# Side chains at the interface of a YdfG minibinder

The target is the uncharacterized protein YdfG from Bacillus subtilis.

Target sequence: MSQRVSYYEIAPEGMKIMMDMEKYTKQSSINRTTRELIKIRVSQMNGCAFCIDMHTSDARKMGETEQRIYCLHAWNECDFYSPEEKAALELSEHITLIPSKRVPDELYHRVREHYDEEQYVDLVLIINQINSWNRISIAMGNRAASK

Starting binder sequence: MDELQRLIREALAEANNDTDEEGQDAAAKRAVEYLRQFHREHDGDEDDEVMQRLYAAARYIEERGLTDVSFDSLRFLFYNLGLLEEFIRQ

Here is the predicted structure of the unmutated complex.
Amino acid sequence: MSQRVSYYEIAPEGMKIMMDMEKYTKQSSINRTTRELIKIRVSQMNGCAFCIDMHTSDARKMGETEQRIYCLHAWNECDFYSPEEKAALELSEHITLIPSKRVPDELYHRVREHYDEEQYVDLVLIINQINSWNRISIAMGNRAASK
Amino acid sequence: MDELQRLIREALAEANNDTDEEGQDAAAKRAVEYLRQFHREHDGDEDDEVMQRLYAAARYIEERGLTDVSFDSLRFLFYNLGLLEEFIRQ
């Protein structure tokens, strides 16, 4: 199996901080559909099978279509994501690949066409949070299992 | 089956199947309340492996003073303690 170390037991305070941050980002005004699309896309980019499995399952339970889930890795070539969703997804890709992509002023302004200042900060925090969970899961050897 | 074990399982299953975020988090909050009670009513000397792991989850919740945890976070904790299939994906 399995996990490399029992990190909830080894670093319980640090994991509590991660859990508190998750609660904070859930209180944002960013709608749940967009938050789940971000989580799936970032997990795809990082190759976190555990996180992909979990968040696609959650999206399906919320009524997300197979087409939108299946095509998400190529969202920019599809007409079934809203401009708001595309802005969030583009920001997600840039932050996930920040050493090479950065966040150009032009992208910032496009995102701000759909999200106010508070929402922009929340988007960045949501994107950071899923990247952090992906990194923990991959570093600790978490795996997706068949049902 | 222990009554609190049953209630924890039922609340987590409800949270996992709820399509409404508020309902999901409300069910998770009930599961946390039952876990804290489970910790108070049991010790760490459980004969059953599942009960031992459930006690470990309950201890983490109680020792960290967690009262309101998102279902996502609670589910991840249960996965890490080997409880995901037993309590959530039933």

All structures and outcomes here are computed predictions, so experiments might show something different.

## Binder helix 4 and its surroundings

Q: Binder N80, in helix 4, hydrogen-bonds to target Q3 and Y7 and rests against Y8. If we make N80V, do we lose predicted affinity?

A: Yes, it falls. V80 has no lasting contact and the binder sits differently, suggesting that polar groups here help position it. The start remains the working design, which changes only when a trial improves on it.

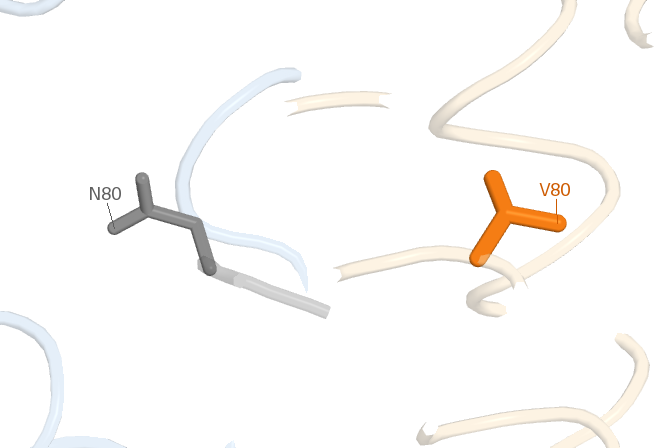
N80V, with the old binder overlaid on the new pose, the old side chain gray and the new orange; target residues, otherwise blue, are too distant to draw. Here and below, any dashes link polar atoms that lie close in one sampled model; the discussion ignores those that don't recur across predictions.

Q: Binder Y60, in helix 3, touches target Y8, P12 and M19 and hydrogen-bonds to the P12 and K16 backbone. Binder F71 grazes target K26. What happens to predicted affinity with Y60F and F71Y?

A: It holds about steady. F60 keeps the packing and adds target M15, while Y71 finds no stable partner. The ring at 60 probably matters more than its hydroxyl.

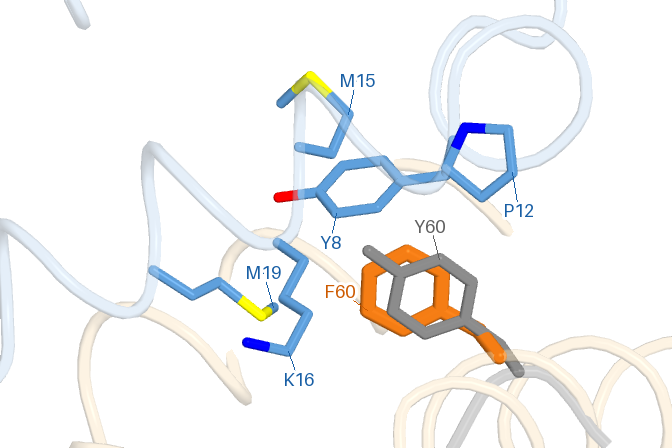
Y60F among target Y8, P12, M15, K16 and M19.

Q: Binder F76, in helix 4, nestles among target Y7, Y8, F50 and W133. For F76V, which way does predicted binding move?

A: Downward. Of those partners, V76 retains only Y8. Valine is likely too short to span this aromatic pocket.

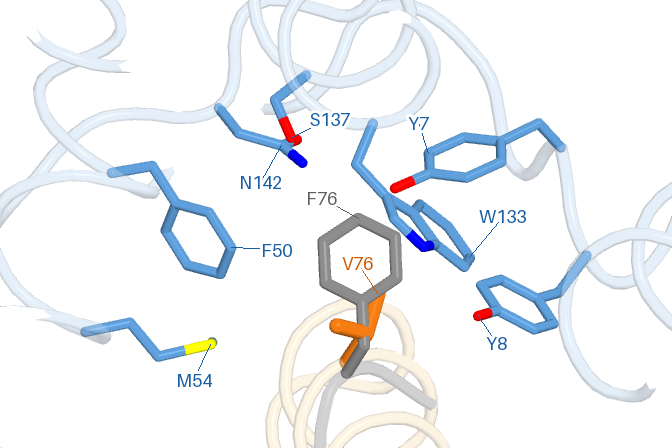
F76V with target residues including Y7, Y8, F50 and W133.

Q: Binder loop residue R89 forms a salt bridge with target D53 but lies near the positive K147. True or false: R89M is predicted to bind less tightly than the working design.

A: False; binding is roughly equal. M89 leans on target K147, and relief from repulsion may offset the lost bridge.

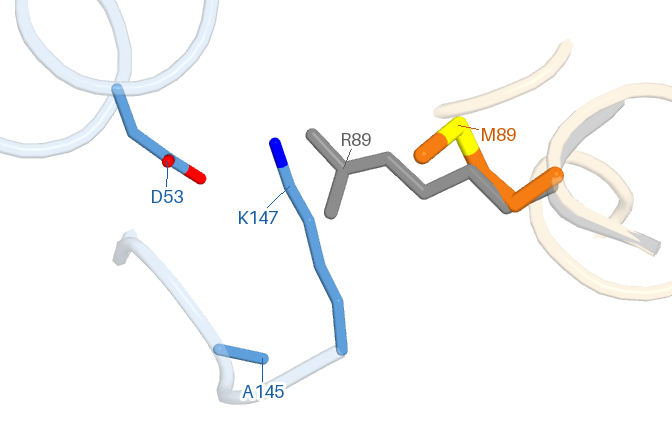
R89M beside target D53, A145 and K147.

Q: Binder Y79, in helix 4, contacts target F50 and N142 and hydrogen-bonds to the R143 backbone. Would Y79A be a predicted gain or loss for binding?

A: Neither. A79 still touches target F50, and its backbone bonds to Q3. Binder F76 gains target C51 and M54, perhaps compensating for the missing ring.

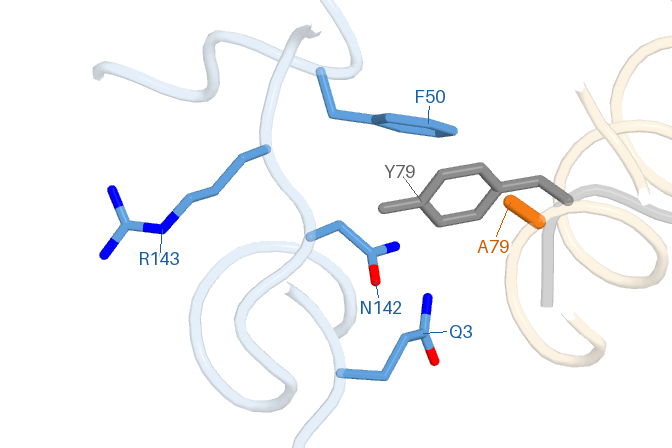
Y79A with target Q3, F50, N142 and R143.

## The binder's loops and the surfaces around target M19 and F50

Q: Binder loop residue L66 lies against target K16 and M19, and binder L77, in helix 4, against target Y8. If we make L66D and L77S, do we lose predicted affinity?

A: No, it is roughly kept. Neither new residue holds a contact, but the pose shifts and binder E21 gains a salt bridge to target R32, which may balance the lost packing.

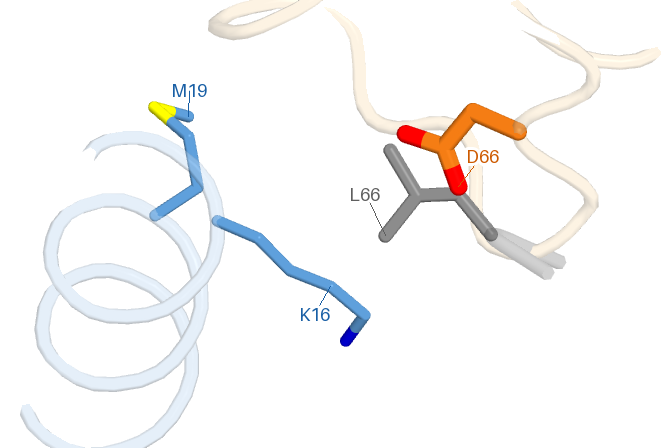
L66D near target K16 and M19.

Q: Binder N16, in helix 1, hydrogen-bonds to target K61, while binder S73, in helix 4, touches target M19. What happens to predicted affinity with N16E and S73E?

A: It falls sharply, and the binder cannot be placed reliably. A larger, charged residue against nonpolar M19 is a plausible cause, though neither mutation is tested alone.

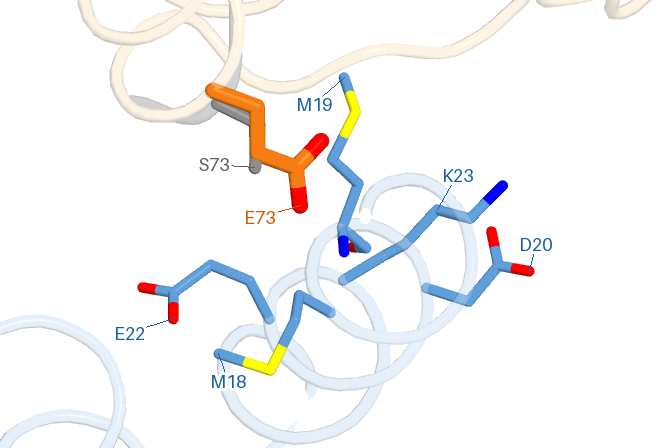
S73E with target residues including M19, E22 and K23.

Q: Binder loop residue T19 hydrogen-bonds through its backbone to target R32. For T19W, what is the direction of any predicted change in binding?

A: There is essentially none. W19 keeps that bond and spreads over target R32, D58, K61 and M62. Losses elsewhere, including binder F76's contact with target Y7, may cancel the added packing.

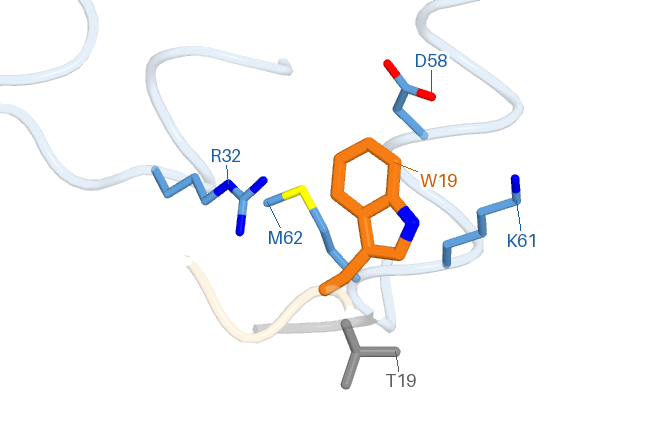
T19W beside target R32, D58, K61 and M62.

Q: Binder loop residue D68 forms a salt bridge with target K23, and binder Y79 meets target F50, N142 and R143. True or false: D68M with Y79S is predicted to bind less tightly than the working design.

A: True. M68 only brushes K23, while S79 touches F50 and hydrogen-bonds to target Q3. Since alanine is tolerated at 79, the lost bridge is a reasonable but unproven suspect.

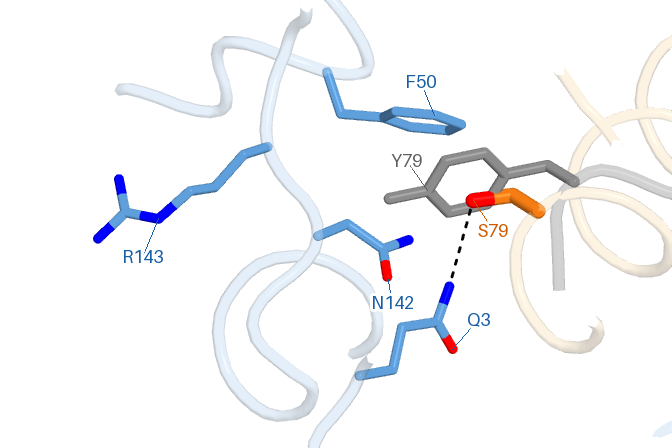
Y79S with target Q3, F50, N142 and R143.

Q: Binder Y60 covers target Y8, P12 and M19, and binder loop residue S70 skims target E22 and K26. Would Y60D with S70Y be a predicted gain or loss for binding?

A: A large loss, leaving no dependable pose. Replacing a ring with a charge on that nonpolar patch could be responsible, as could crowding at 70.

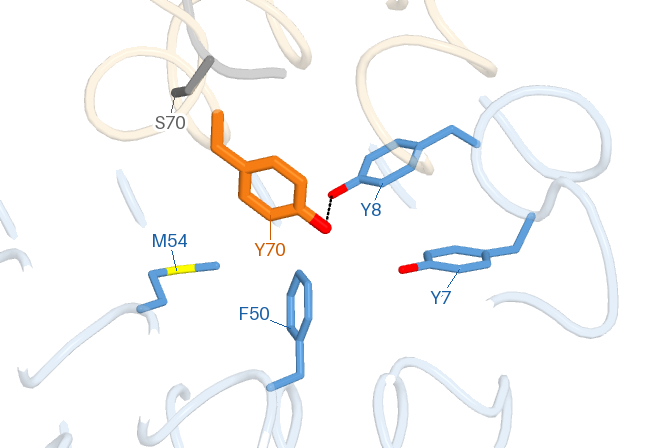
S70Y, with the old binder overlaid on the new pose, and target Y7, Y8, F50 and M54.

Q: Binder S73 sits against target M19, and binder R89 pairs with target D53. If we make S73I and R89K, do we lose predicted affinity?

A: Yes, it falls, and the binder's placement becomes uncertain. Lysine preserves the charge at 89, so limited room at 73 seems the likelier explanation, although the pair does not isolate it.

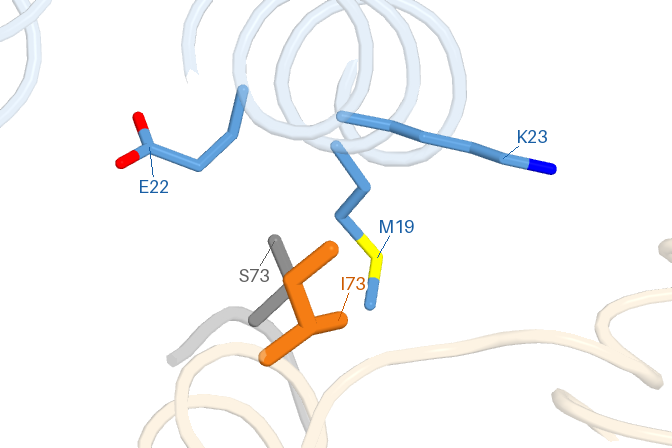
S73I beside target M19, E22 and K23.

Q: Binder Y79 reaches target F50, N142 and the R143 backbone. What happens to predicted affinity when Y79V is introduced?

A: It falls. V79 touches target M1 and F50 but lacks the backbone bond to Q3 that alanine makes. Valine's branching close to the backbone may suit this helical site poorly.

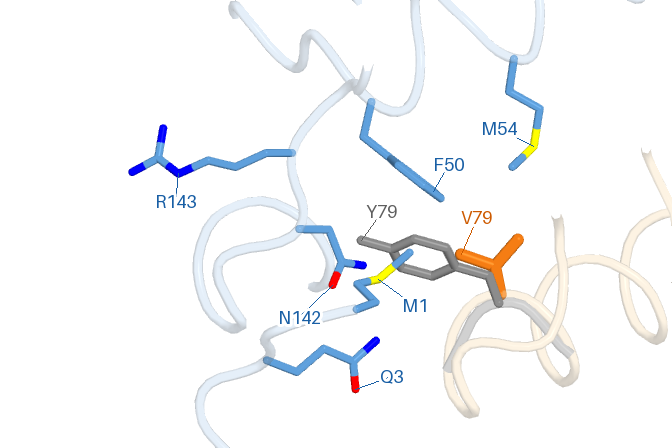
Y79V with target residues including M1, Q3 and F50.

## Around target R32, D58 and K61

Q: Binder Q24, in helix 2, hydrogen-bonds to target R32, while binder Y79 rests on target F50 and N142. For Q24E with Y79N, which way does predicted binding move?

A: Strongly upward, and this becomes the working design. E24 forms salt bridges with target R32 and K61, despite the nearby negative D58. N79 retains F50 and bonds through its backbone to target Q3, while binder F76 gains target C51 and M54. Charge pairing plausibly helps, but neither mutation can take sole credit.

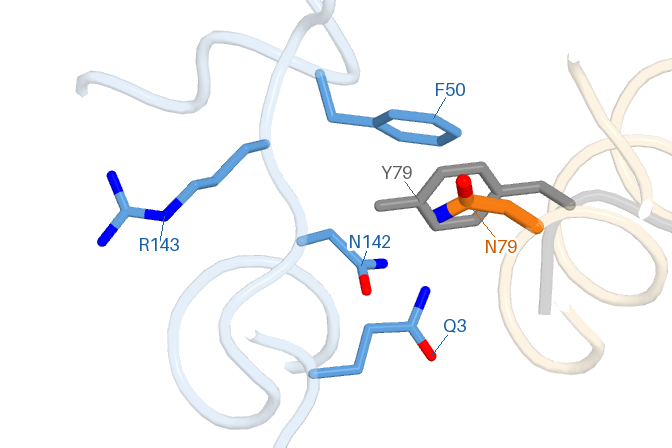
Y79N with target Q3, F50, N142 and R143.

Q: Binder N79 now meets target Q3 and F50, and binder R89 bonds to target D53 and the A145 backbone. True or false: N79V with R89L is predicted to bind less tightly than the working design.

A: True, by a wide margin. V79 keeps F50 but loses the Q3 bond, and L89 merely grazes target K147. Valine's earlier cost at 79 suggests that it contributes here too.

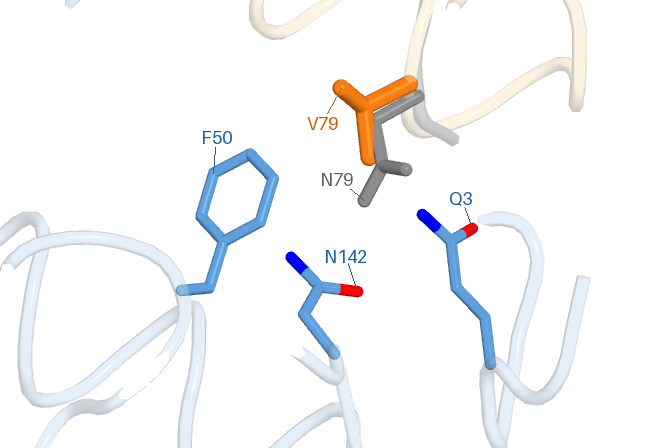
N79V near target Q3, F50 and N142.

Q: In helix 4, binder F71 brushes target K61, while binder R75 lies on target M54 and forms a salt bridge with D58. Would F71P with R75F be a predicted gain or loss for binding?

A: A large loss. P71 hardly reaches target K26, and F75 contacts target F50 and M54 but cannot pair with D58. The missing bridge, proline's strain on the helix, or both may be responsible.

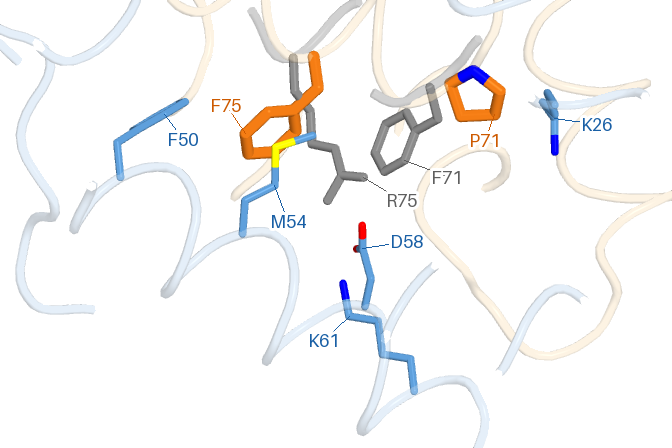
R75F and F71P with target K26, F50, M54, D58 and K61.

## The binder's C-terminal region and first loop

Q: Binder R89 still bonds to target D53 and the A145 backbone. If we make R89L alone, do we lose predicted affinity?

A: No, we gain it, and R89L joins the working design. L89 scarcely touches A145, so its own contacts do not explain the gain. The benefit may be indirect: binder N80 adds contact with target S6 and a bond to the Y8 backbone, and binder E85 settles against A145. This also points to N79V as the cause of the earlier paired loss.

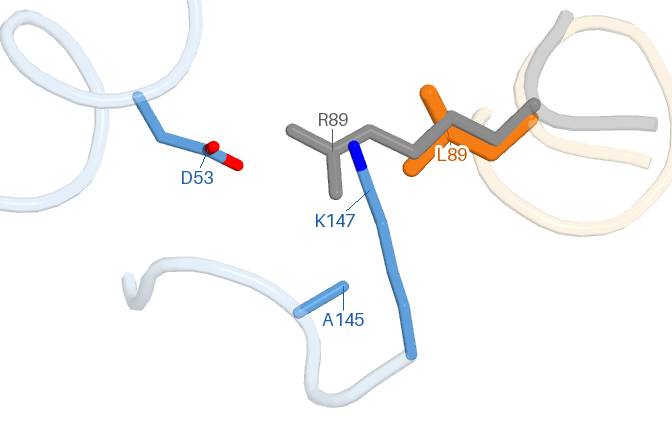
R89L beside target D53, A145 and K147.

Q: Binder N80 hydrogen-bonds to target Q3 and the V5 and Y8 backbone, and lies against S6, Y7 and Y8. What happens to predicted affinity with N80D?

A: It holds about steady, so N80 stays. D80 keeps the packing and bonds to target Q3 and the Y7 and Y8 backbone. Aspartate resembles asparagine in shape and accepts hydrogen bonds, which probably explains why it is tolerated where valine is not.

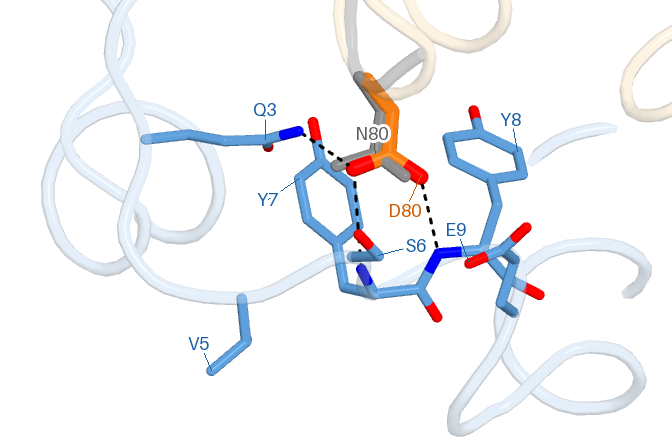
N80D with target Q3, V5, S6, Y7, Y8 and E9.

Q: Binder L84, in helix 5, touches target F50. For L84Y, what is the direction of any predicted change in binding?

A: There is no clear change, so L84 stays. Y84 also rests on F50, suggesting that either side chain supplies enough nonpolar surface.

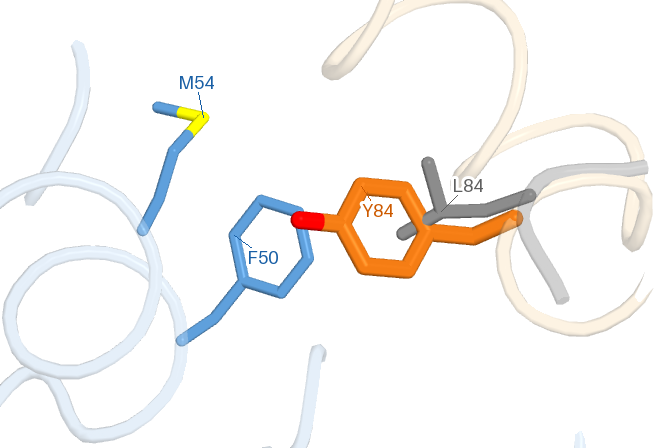
L84Y near target F50 and M54.

Q: Binder loop residue D18 makes only glancing contact with target K61. True or false: D18A is predicted to bind less tightly than the working design.

A: False; predicted binding is slightly tighter, and D18A is kept. A18 also only skims K61. Binder N16 regains a hydrogen bond to K61, while binder E24 loses its K61 bridge and touches target M62. These exchanges do not clearly explain the small gain.

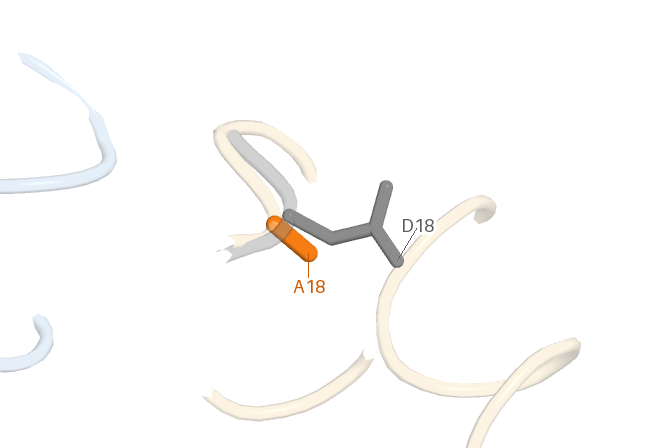
D18A, with no target residue close enough to draw.

## The whole interface

The best design carries D18A, Q24E, Y79N and R89L. It is predicted to bind far better than the start, with a confidently modelled interface.

Final binder sequence: MDELQRLIREALAEANNATDEEGEDAAAKRAVEYLRQFHREHDGDEDDEVMQRLYAAARYIEERGLTDVSFDSLRFLFNNLGLLEEFILQ

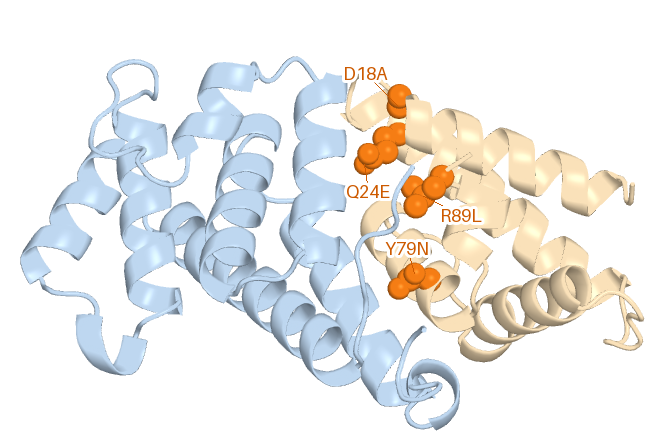
The final complex, with the target pale blue, the binder pale orange and side chains that differ from the start as orange spheres.

The predictions favor a large aromatic residue at binder position 76, against target F50, C51, M54 and W133, and a ring at 60, over target Y8, P12 and M19. Position 80 suits a short hydrogen-bonding residue, asparagine or aspartate. Around this core, the favored design pairs binder E21, E24 and D25 with the target's basic K26, R32 and R35 patch, and binder R75 with target D58. Leucine is favored at 89 and alanine slightly at 18, while E24 and N79 are supported only as a pair.

The predictions argue against valine at binder positions 76, 79 and 80. Less certainly, because the mutations come in pairs, they also discourage bulk at 70 or 73, aspartate at 60, proline at 71, and removing the charge at 68 or 75.